The surface this nanobody covers, on a phage tail assembly protein from Pseudomonadaceae, is mostly helical. It runs from an exposed histidine and a polar loop, across a patch of isoleucines and alanines, to an acidic edge. All structures and binding outcomes here are computed predictions, and none comes from an assay.

Target sequence: MAEPLSFTLKFPFKNAAGDTISKLPIKRLKRKDISAAQTHTKDEAAMEDILVAKLLGITIEDLVEFDIADSKLATEVLREMANGGDLAAVLGRGAVAGAEAAAV

Starting nanobody: DVQLQESGGGSVQAGGSLTLSCTASGLTKNIVLMGWYRQAPGKERELIATIFITGKTDYKDSVQGRFIITRDNTGDNTKSTVTLQMNRLKPEDTAVYYCNTFDLRDMKDTWGQGTRVTVSS

Here is the predicted structure of the unmutated complex.
Amino acid sequence: MAEPLSFTLKFPFKNAAGDTISKLPIKRLKRKDISAAQTHTKDEAAMEDILVAKLLGITIEDLVEFDIADSKLATEVLREMANGGDLAAVLGRGAVAGAEAAAV
Amino acid sequence: DVQLQESGGGSVQAGGSLTLSCTASGLTKNIVLMGWYRQAPGKERELIATIFITGKTDYKDSVQGRFIITRDNTGDNTKSTVTLQMNRLKPEDTAVYYCNTFDLRDMKDTWGQGTRVTVSS
Repeated sequence: MAEPLSFTLKFPFKNAAGDTISKLPIKRLKRKDISAAQTHTKDEAAMEDILVAKLLGITIEDLVEFDIADSKLATEVLREMANGGDLAAVLGRGAVAGAEAAAV
Repeated sequence: DVQLQESGGGSVQAGGSLTLSCTASGLTKNIVLMGWYRQAPGKERELIATIFITGKTDYKDSVQGRFIITRDNTGDNTKSTVTLQMNRLKPEDTAVYYCNTFDLRDMKDTWGQGTRVTVSS
């Protein structure tokens, strides 16, 4: 059966509170979330950080500690979500082509 | 609950300066930014300056270079003071100025009561 989509960090870490950040459930965003973020900043990068933190259910303080590879993938997830794209495919690209192997 | 209290408003001649302060309490780690908005008579409330929890700042073009937002944090993460230094004030800056916080968890704002700034020509 299909599992709920999760964002698995390639480089897990322990945050300032001592929690291990490793696998995060993905929450879909609604138009109201994007509108709220846009009201508070014209900076596209800051808006993306707010929305990525929201969709991963984490704080900005946790997000800024991501490895750059995980940060890049998280931004791709946001963009594919906004386009109505296939999130499982995006997550598979970050997981060492695991989805491609399963298709054989 | 987040509570915000603005101060520092008043009347000033064009070309003058004012400093607004906003004391905040009840802050959580979900508060990602604090900001200043203003509302002139007959106009919609507009964002003029934002400071993010990361320390990054953002300004409306019409105040860029004249206004400076800063944030002082105490060792107590539930409290903060945000300051708006307003320089080279113009009559067009006349408005009620509101302090604001934005909560990531529910994507909602909290507003102060506002402080009035009047700039005479």

Numbering is sequential along each chain and follows no antibody scheme. Substitutions are always in the binder. Each step modifies the working design, the best so far, and is discarded unless it improves on it.

The first step puts arginine in place of Lys29, isoleucine in place of Val32, glycine in place of Asp58 and tyrosine in place of Asp109. Lys29 grazes target Thr59 and Glu61, Val32 rests on target Ile50 and Ile60, Asp58 hydrogen-bonds to the target's Thr41 and Lys42 backbone, and Asp109 to its His40. The set is predicted to be affinity-reducing. No reliable binding arrangement emerges; lost aspartate bonds could be responsible, but no substitution is isolated.

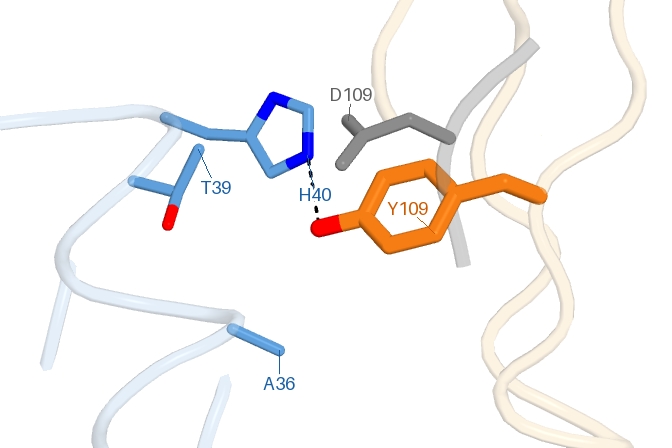
Tyrosine in place of Asp109 near target Ala36, Thr39 and His40, with the old side chain gray, the new one orange and target residues blue. These views use one predicted model apiece and draw its polar contacts as dashes; the discussion ignores those that don't recur across predictions.

Next comes arginine in place of Lys29 alone, in CDR1, where lysine skims target Thr59 and Glu61. Incorporating it is predicted to boost affinity, and it is kept. Arg29 forms salt bridges with target Glu61 and Asp62, hydrogen-bonds to Thr59 and touches Ala17. Its broad guanidinium group can span neighboring carboxylates, which apparently outweighs the hydrogen bonds that CDR2 loses to the target backbone.

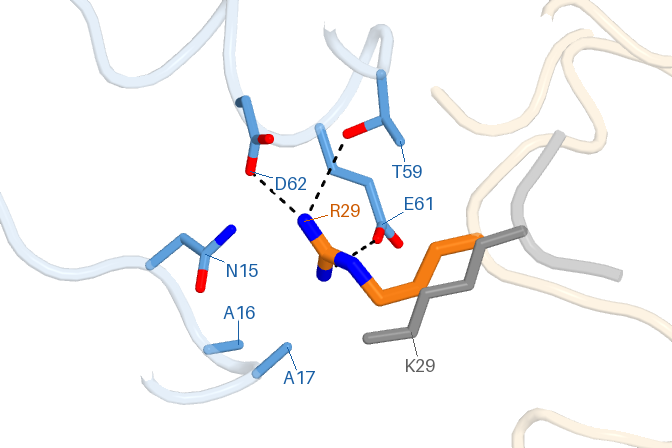
Arginine in place of Lys29, with target Ala17, Thr59, Glu61 and Asp62.

Glutamate then goes in place of Asp58, a CDR2 residue now hydrogen-bonded only to target Thr41. In short, better binding is predicted, and Glu58 joins the working design. It keeps that bond, lies against Thr41 and reaches the backbone of target Lys42 and Asp43. The extra methylene probably brings the carboxylate within range of the loop's amides.

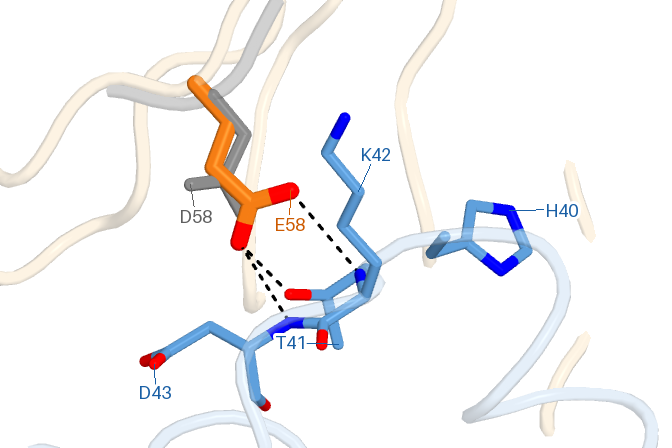
Glutamate in place of Asp58, with target His40, Thr41, Lys42 and Asp43.

The following step puts arginine in place of Asn30, which brushes target Thr59. This variant is expected to bind far less tightly than the working design. Its placement becomes uncertain, which so marginal a contact does not explain.

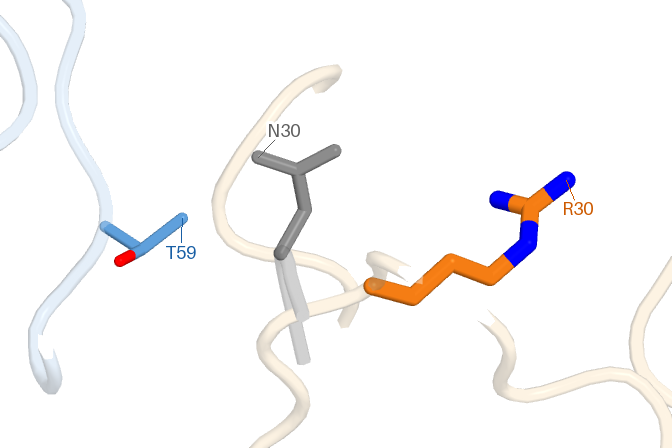
Arginine in place of Asn30 near target Thr59, laid onto the earlier design's pose.

One step combines histidine in place of Glu58, threonine in place of Asn100, leucine in place of Phe102 and aspartate in place of Met107. Glu58 holds the target's Thr41 loop, Asn100 grazes its His40, Phe102 covers its Ala36 and His40, and Met107 lies along its Asp33, Ala36 and Lys54. The prediction is strongly affinity-reducing. The complex is no longer dependably modelled. Bringing a carboxylate beside target Asp33 is one plausible cost among several.

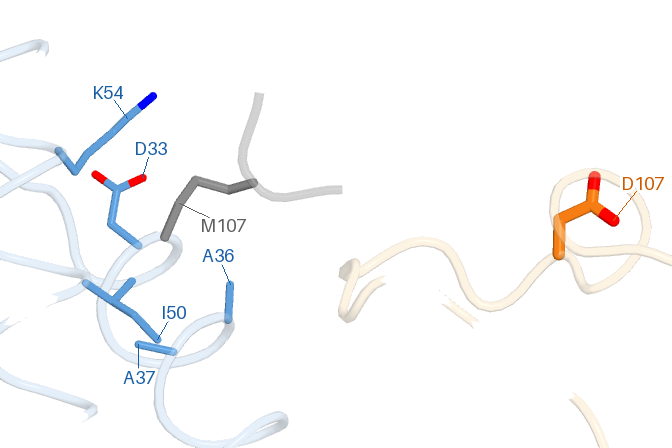
Aspartate in place of Met107 near target Asp33, Ala36 and Lys54, laid onto the earlier design's pose.

Isoleucine is tried in place of Thr28, which has no lasting contact with the target. Incorporating it is predicted to reduce affinity. Ile28 makes none either, but Arg29 loses its hydrogen bond to target Thr59, and Glu58 its bond to the target's Lys42 backbone, suggesting an indirect effect.

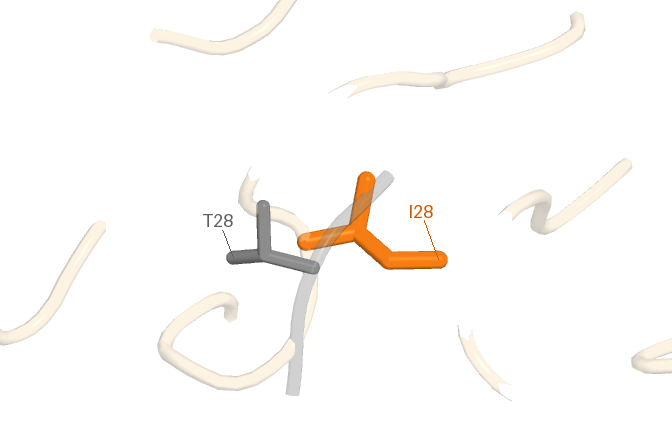
Isoleucine in place of Thr28, with no target residue close enough to draw.

The next step has phenylalanine in place of Tyr59, serine in place of both Asn100 and Asp109, and histidine in place of Phe102. Tyr59 skims target Lys42, while the others all meet target His40, with Phe102 also on Ala36. The short version is much worse predicted binding. No trustworthy arrangement results, possibly because so much around His40 changes at once.

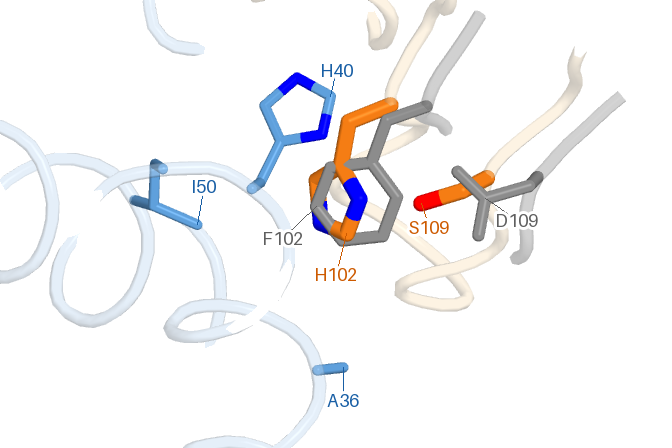
Histidine in place of Phe102 and serine in place of Asp109, with target Ala36, His40 and Ile50.

Isoleucine goes in place of Arg105, a CDR3 residue whose backbone hydrogen-bonds to target Lys54. The variant should, by prediction, bind less tightly than the working design. The backbone bond survives and nothing is added, so the contacts leave the decline unexplained.

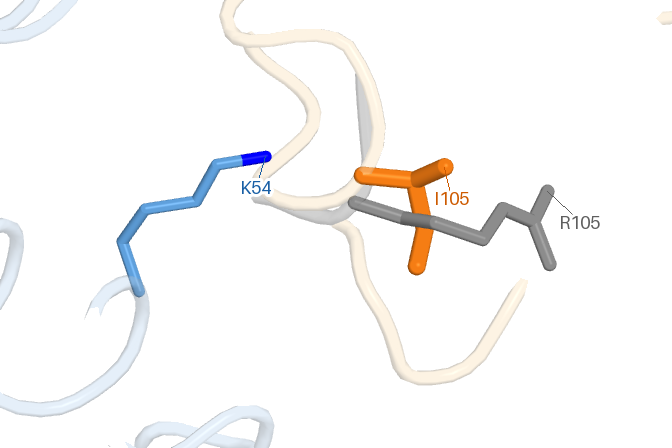
Isoleucine in place of Arg105, with target Lys54.

Tyrosine is then tried in place of Leu33, which rests against target His40. This is predicted to be strongly affinity-reducing. The nanobody has no clear placement, perhaps because a rigid aromatic ring cannot fit where leucine sits beside the histidine.

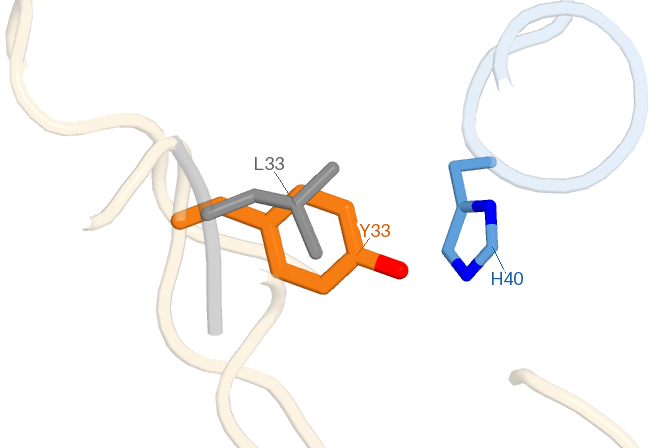
Tyrosine in place of Leu33, with target His40.

Another step puts tryptophan in place of both Val32 and Tyr59, serine in place of Glu58 and arginine in place of Leu104. Val32 touches target Ile50 and Ile60, Tyr59 and Glu58 meet the target's Thr41 loop, and Leu104 covers its Ile50, Ala53, Lys54 and Thr59. Incorporating these is predicted to cut affinity sharply. The binding mode is unresolved. Bulk and charge on the nonpolar patch are suspects, as is shortening Glu58.

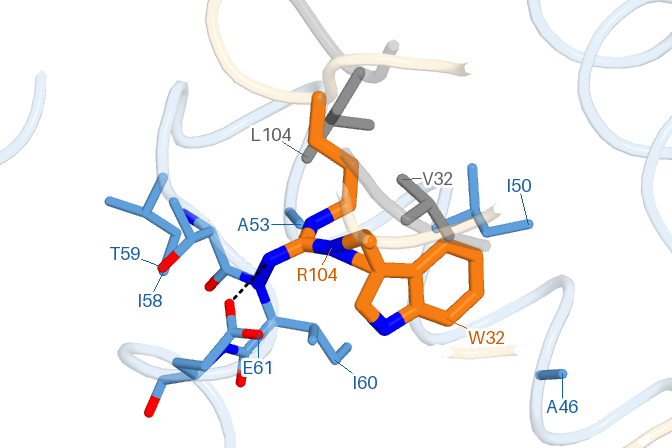
Arginine in place of Leu104 and tryptophan in place of Val32, with target Ile50, Ala53 and Ile60.

Next are tyrosine in place of Glu58, leucine in place of Asn100, glutamine in place of Phe102 and histidine in place of Asp106. Glu58 bonds to the target's Thr41 loop, Phe102 covers its Ala36 and His40, and Asn100 and Asp106 graze its His40 and Lys54, respectively. In brief, far worse binding is predicted. No convincing complex forms in the model. Glu58 and Phe102 had the most contact to lose, though their effects cannot be separated.

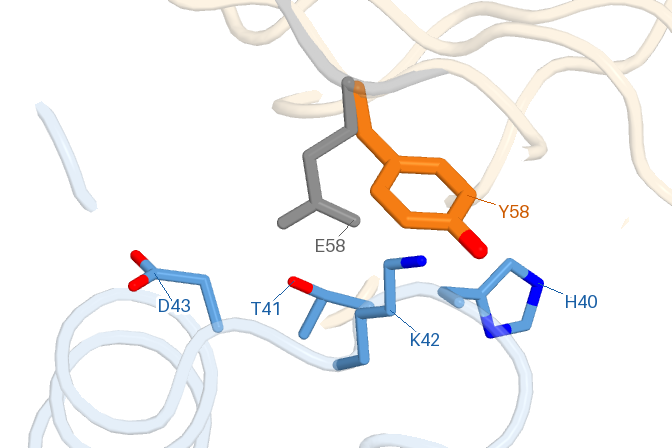
Tyrosine in place of Glu58 near target Thr41, Lys42 and Asp43, laid onto the earlier design's pose.

The next step brings histidine in place of Lys56, leucine in place of Asn100, valine in place of Leu104 and isoleucine in place of Arg105. Lys56 forms a salt bridge with target Asp43, Asn100 brushes target His40, Leu104 spans the patch around target Ile50, and Arg105's backbone bonds to target Lys54. This variant is expected to bind more tightly and becomes the working design.

His56 gives up the salt bridge, Leu100 stays peripheral, Val104 retains only target Ile50, and Arg29 loses its bond to target Thr59. Ile105 keeps the backbone bond and now lies against target Gly57 and Ile58, which it did not reach when tried alone. The smaller Val104 may let CDR3 settle differently, but the credit belongs to the group.

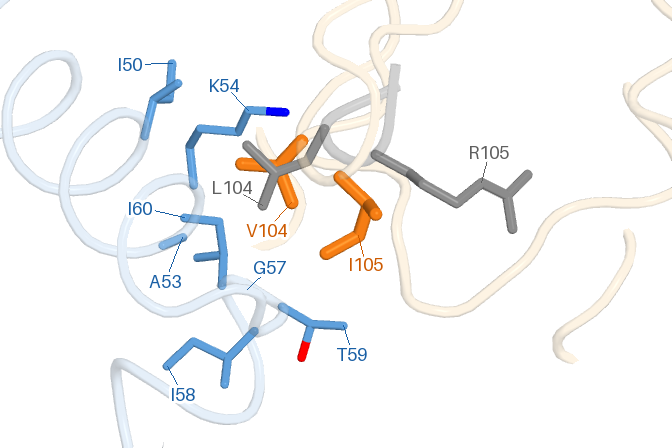
Valine in place of Leu104 and isoleucine in place of Arg105, with target Ile50, Lys54, Gly57 and Ile58.

Alanine then goes in place of Val32, which touches target Ile50 and Ile60, and isoleucine in place of Thr57, which has no stable target contact. The pair is predicted to be affinity-enhancing and is carried forward. Ala32 only skims target Ile60 and Ile57 stays clear of the target, but Val104 now reaches Ile60. Trimming position 32 may make room for it, although neither substitution is tested alone.

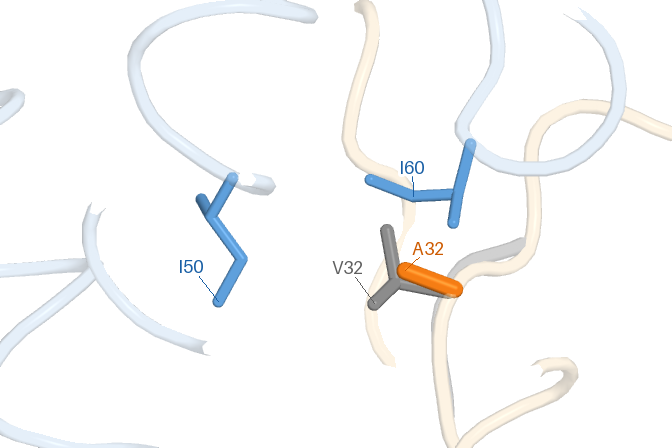
Alanine in place of Val32, with target Ile50 and Ile60.

Valine is tried in place of Ile53, a CDR2 residue against target Ile60 and Glu61. Incorporating it is predicted to leave affinity about the same, so Ile53 stays. Valine keeps both contacts, suggesting that the extra carbon contributes little.

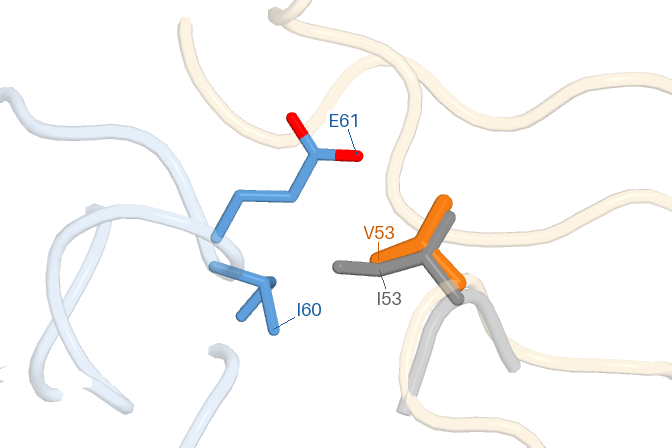
Valine in place of Ile53, with target Ile60 and Glu61.

Asparagine follows in place of Arg29, which touches target Ala17 and pairs with target Glu61 and Asp62. The short version is worse predicted binding. Asn29 manages a hydrogen bond to Glu61, but a short, neutral amide presumably cannot replace the salt bridges.

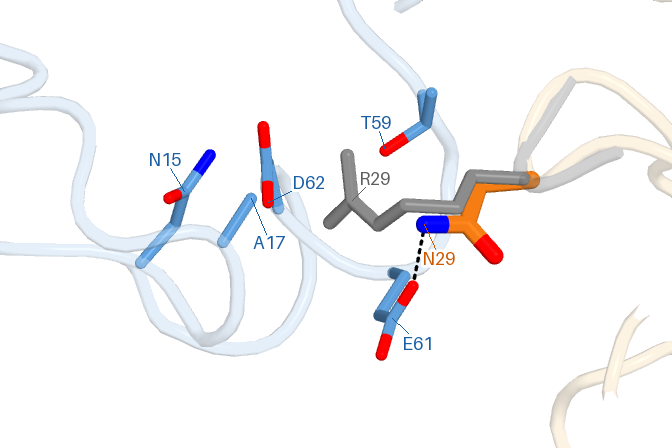
Asparagine in place of Arg29, with target Ala17, Glu61 and Asp62.

Another step puts serine in place of Ala32, tyrosine in place of Phe102, threonine in place of Val104 and glutamate in place of Asp109. Ala32 grazes target Ile60, Phe102 covers target His40 and Ile50, Val104 sits on target Ile50, Ala53 and Ile60, and Asp109 bonds to target His40. The variant is expected to bind much less tightly. Its position on the target is uncertain. Hydroxyl groups are costly to bury against nonpolar residues, which may contribute.

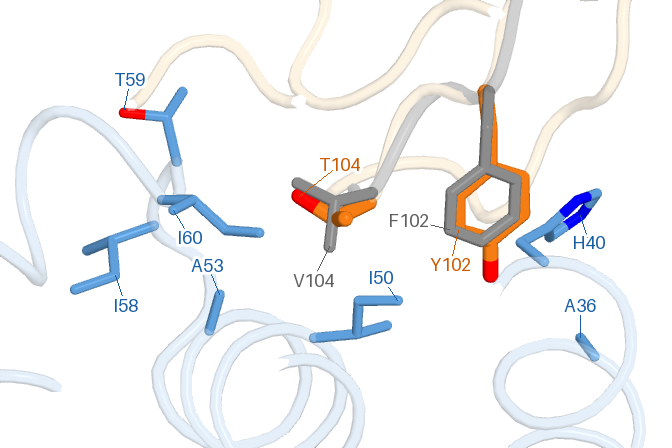
Threonine in place of Val104 and tyrosine in place of Phe102, with target His40, Ile50, Ala53 and Ile60.

Next come lysine in place of Arg29, leucine in place of Phe52, threonine in place of Val104 and tyrosine in place of Ile105. Arg29 holds the target's acidic edge, Phe52 touches its Ala46, Val104 its nonpolar patch, and Ile105 its Ile58 and Lys54. The set is predicted to be affinity-reducing. Leu52 preserves the Ala46 contact, but Lys29 finds no steady partner, Thr104 keeps only Ile50, and Tyr105 loses Ile58 while retaining the backbone bond. Any of these losses could matter.

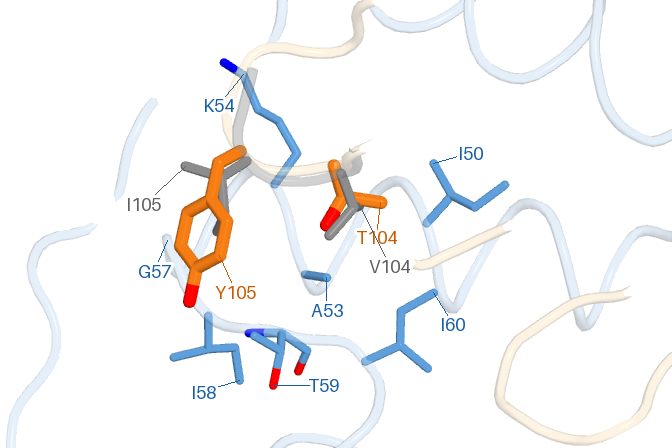
Threonine in place of Val104 and tyrosine in place of Ile105, with target Ile50, Lys54, Ile58 and Ile60.

Phenylalanine then goes in place of Val104, which sits on target Ile50, Ala53 and Ile60, and aspartate in place of Met107, which lies along target Asp33, Ala36, Ile50 and Lys54. Incorporating both is predicted to reduce affinity greatly. No reliable placement remains. Crowding at 104 and charge repulsion at 107 are both plausible.

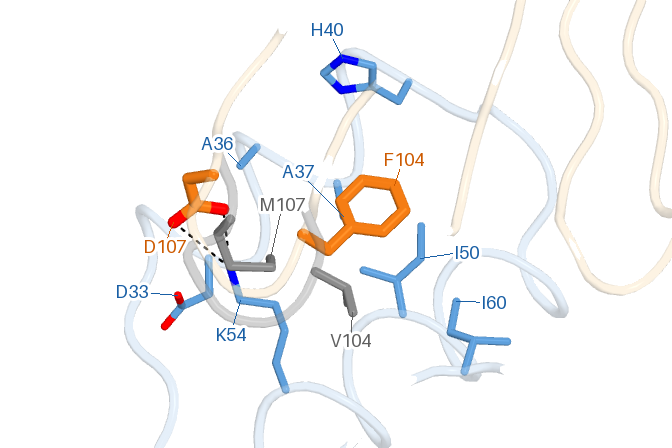
Phenylalanine in place of Val104 and aspartate in place of Met107, with target Asp33, Ala36, Ile50 and Ile60.

The next step has isoleucine in place of Thr28, arginine in place of Asn30, valine in place of Ile53 and threonine in place of Lys108. Thr28 and Lys108 have no persistent target contact, Asn30 brushes target Thr59, and Ile53 meets target Ile60 and Glu61. In short, better binding is predicted, and the set is kept.

Ile28 and Thr108 stay off the target, Arg30 only grazes Thr59, and Val53 retains Ile60. Asp109 loses some packing with target His40, while Glu58 no longer sits close to the like charge of target Asp43. That relief may help, but the contacts do not settle the cause. Ile28 and Arg30 were each unfavorable alone in an earlier design, so context appears to matter.

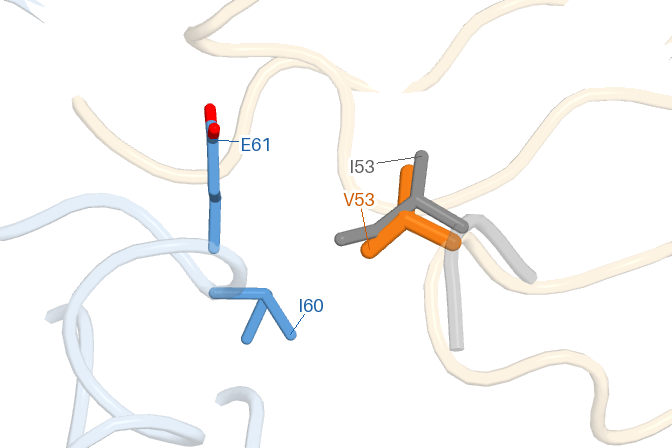
Valine in place of Ile53, with target Ile60 and Glu61.

This is the best design overall, with a confidently modelled interface and far better predicted binding than the start: DVQLQESGGGSVQAGGSLTLSCTASGLIRRIALMGWYRQAPGKERELIATIFVTGHIEYKDSVQGRFIITRDNTGDNTKSTVTLQMNRLKPEDTAVYYCLTFDVIDMTDTWGQGTRVTVSS

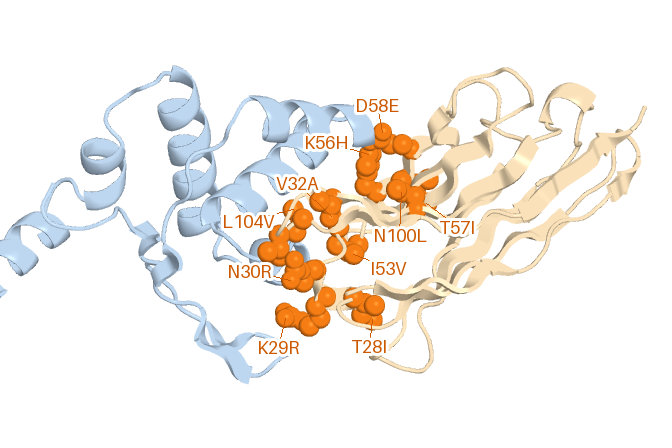
The whole final complex, with the target pale blue, the binder pale orange and side chains that differ from the start as orange spheres.

The predictions favor arginine at binder position 29, facing target Glu61 and Asp62, and glutamate at 58, reaching target Thr41 and the loop backbone. Single substitutions support both. Around target His40 they favor keeping Leu33, Phe102 and the hydrogen-bonding Asp109, with framework Leu47 alongside. The target's nonpolar surface appears to suit modest aliphatic side chains: Ala32, valine or isoleucine at 53, Val104, Ile105 in that setting, and the flexible Met107.

They argue against tyrosine at 33 and a short, neutral residue at 29. On the weaker evidence of grouped substitutions, they also disfavor bulky or polar residues at 32 and 104, an acid at 107, and replacing Phe102 or Asp109.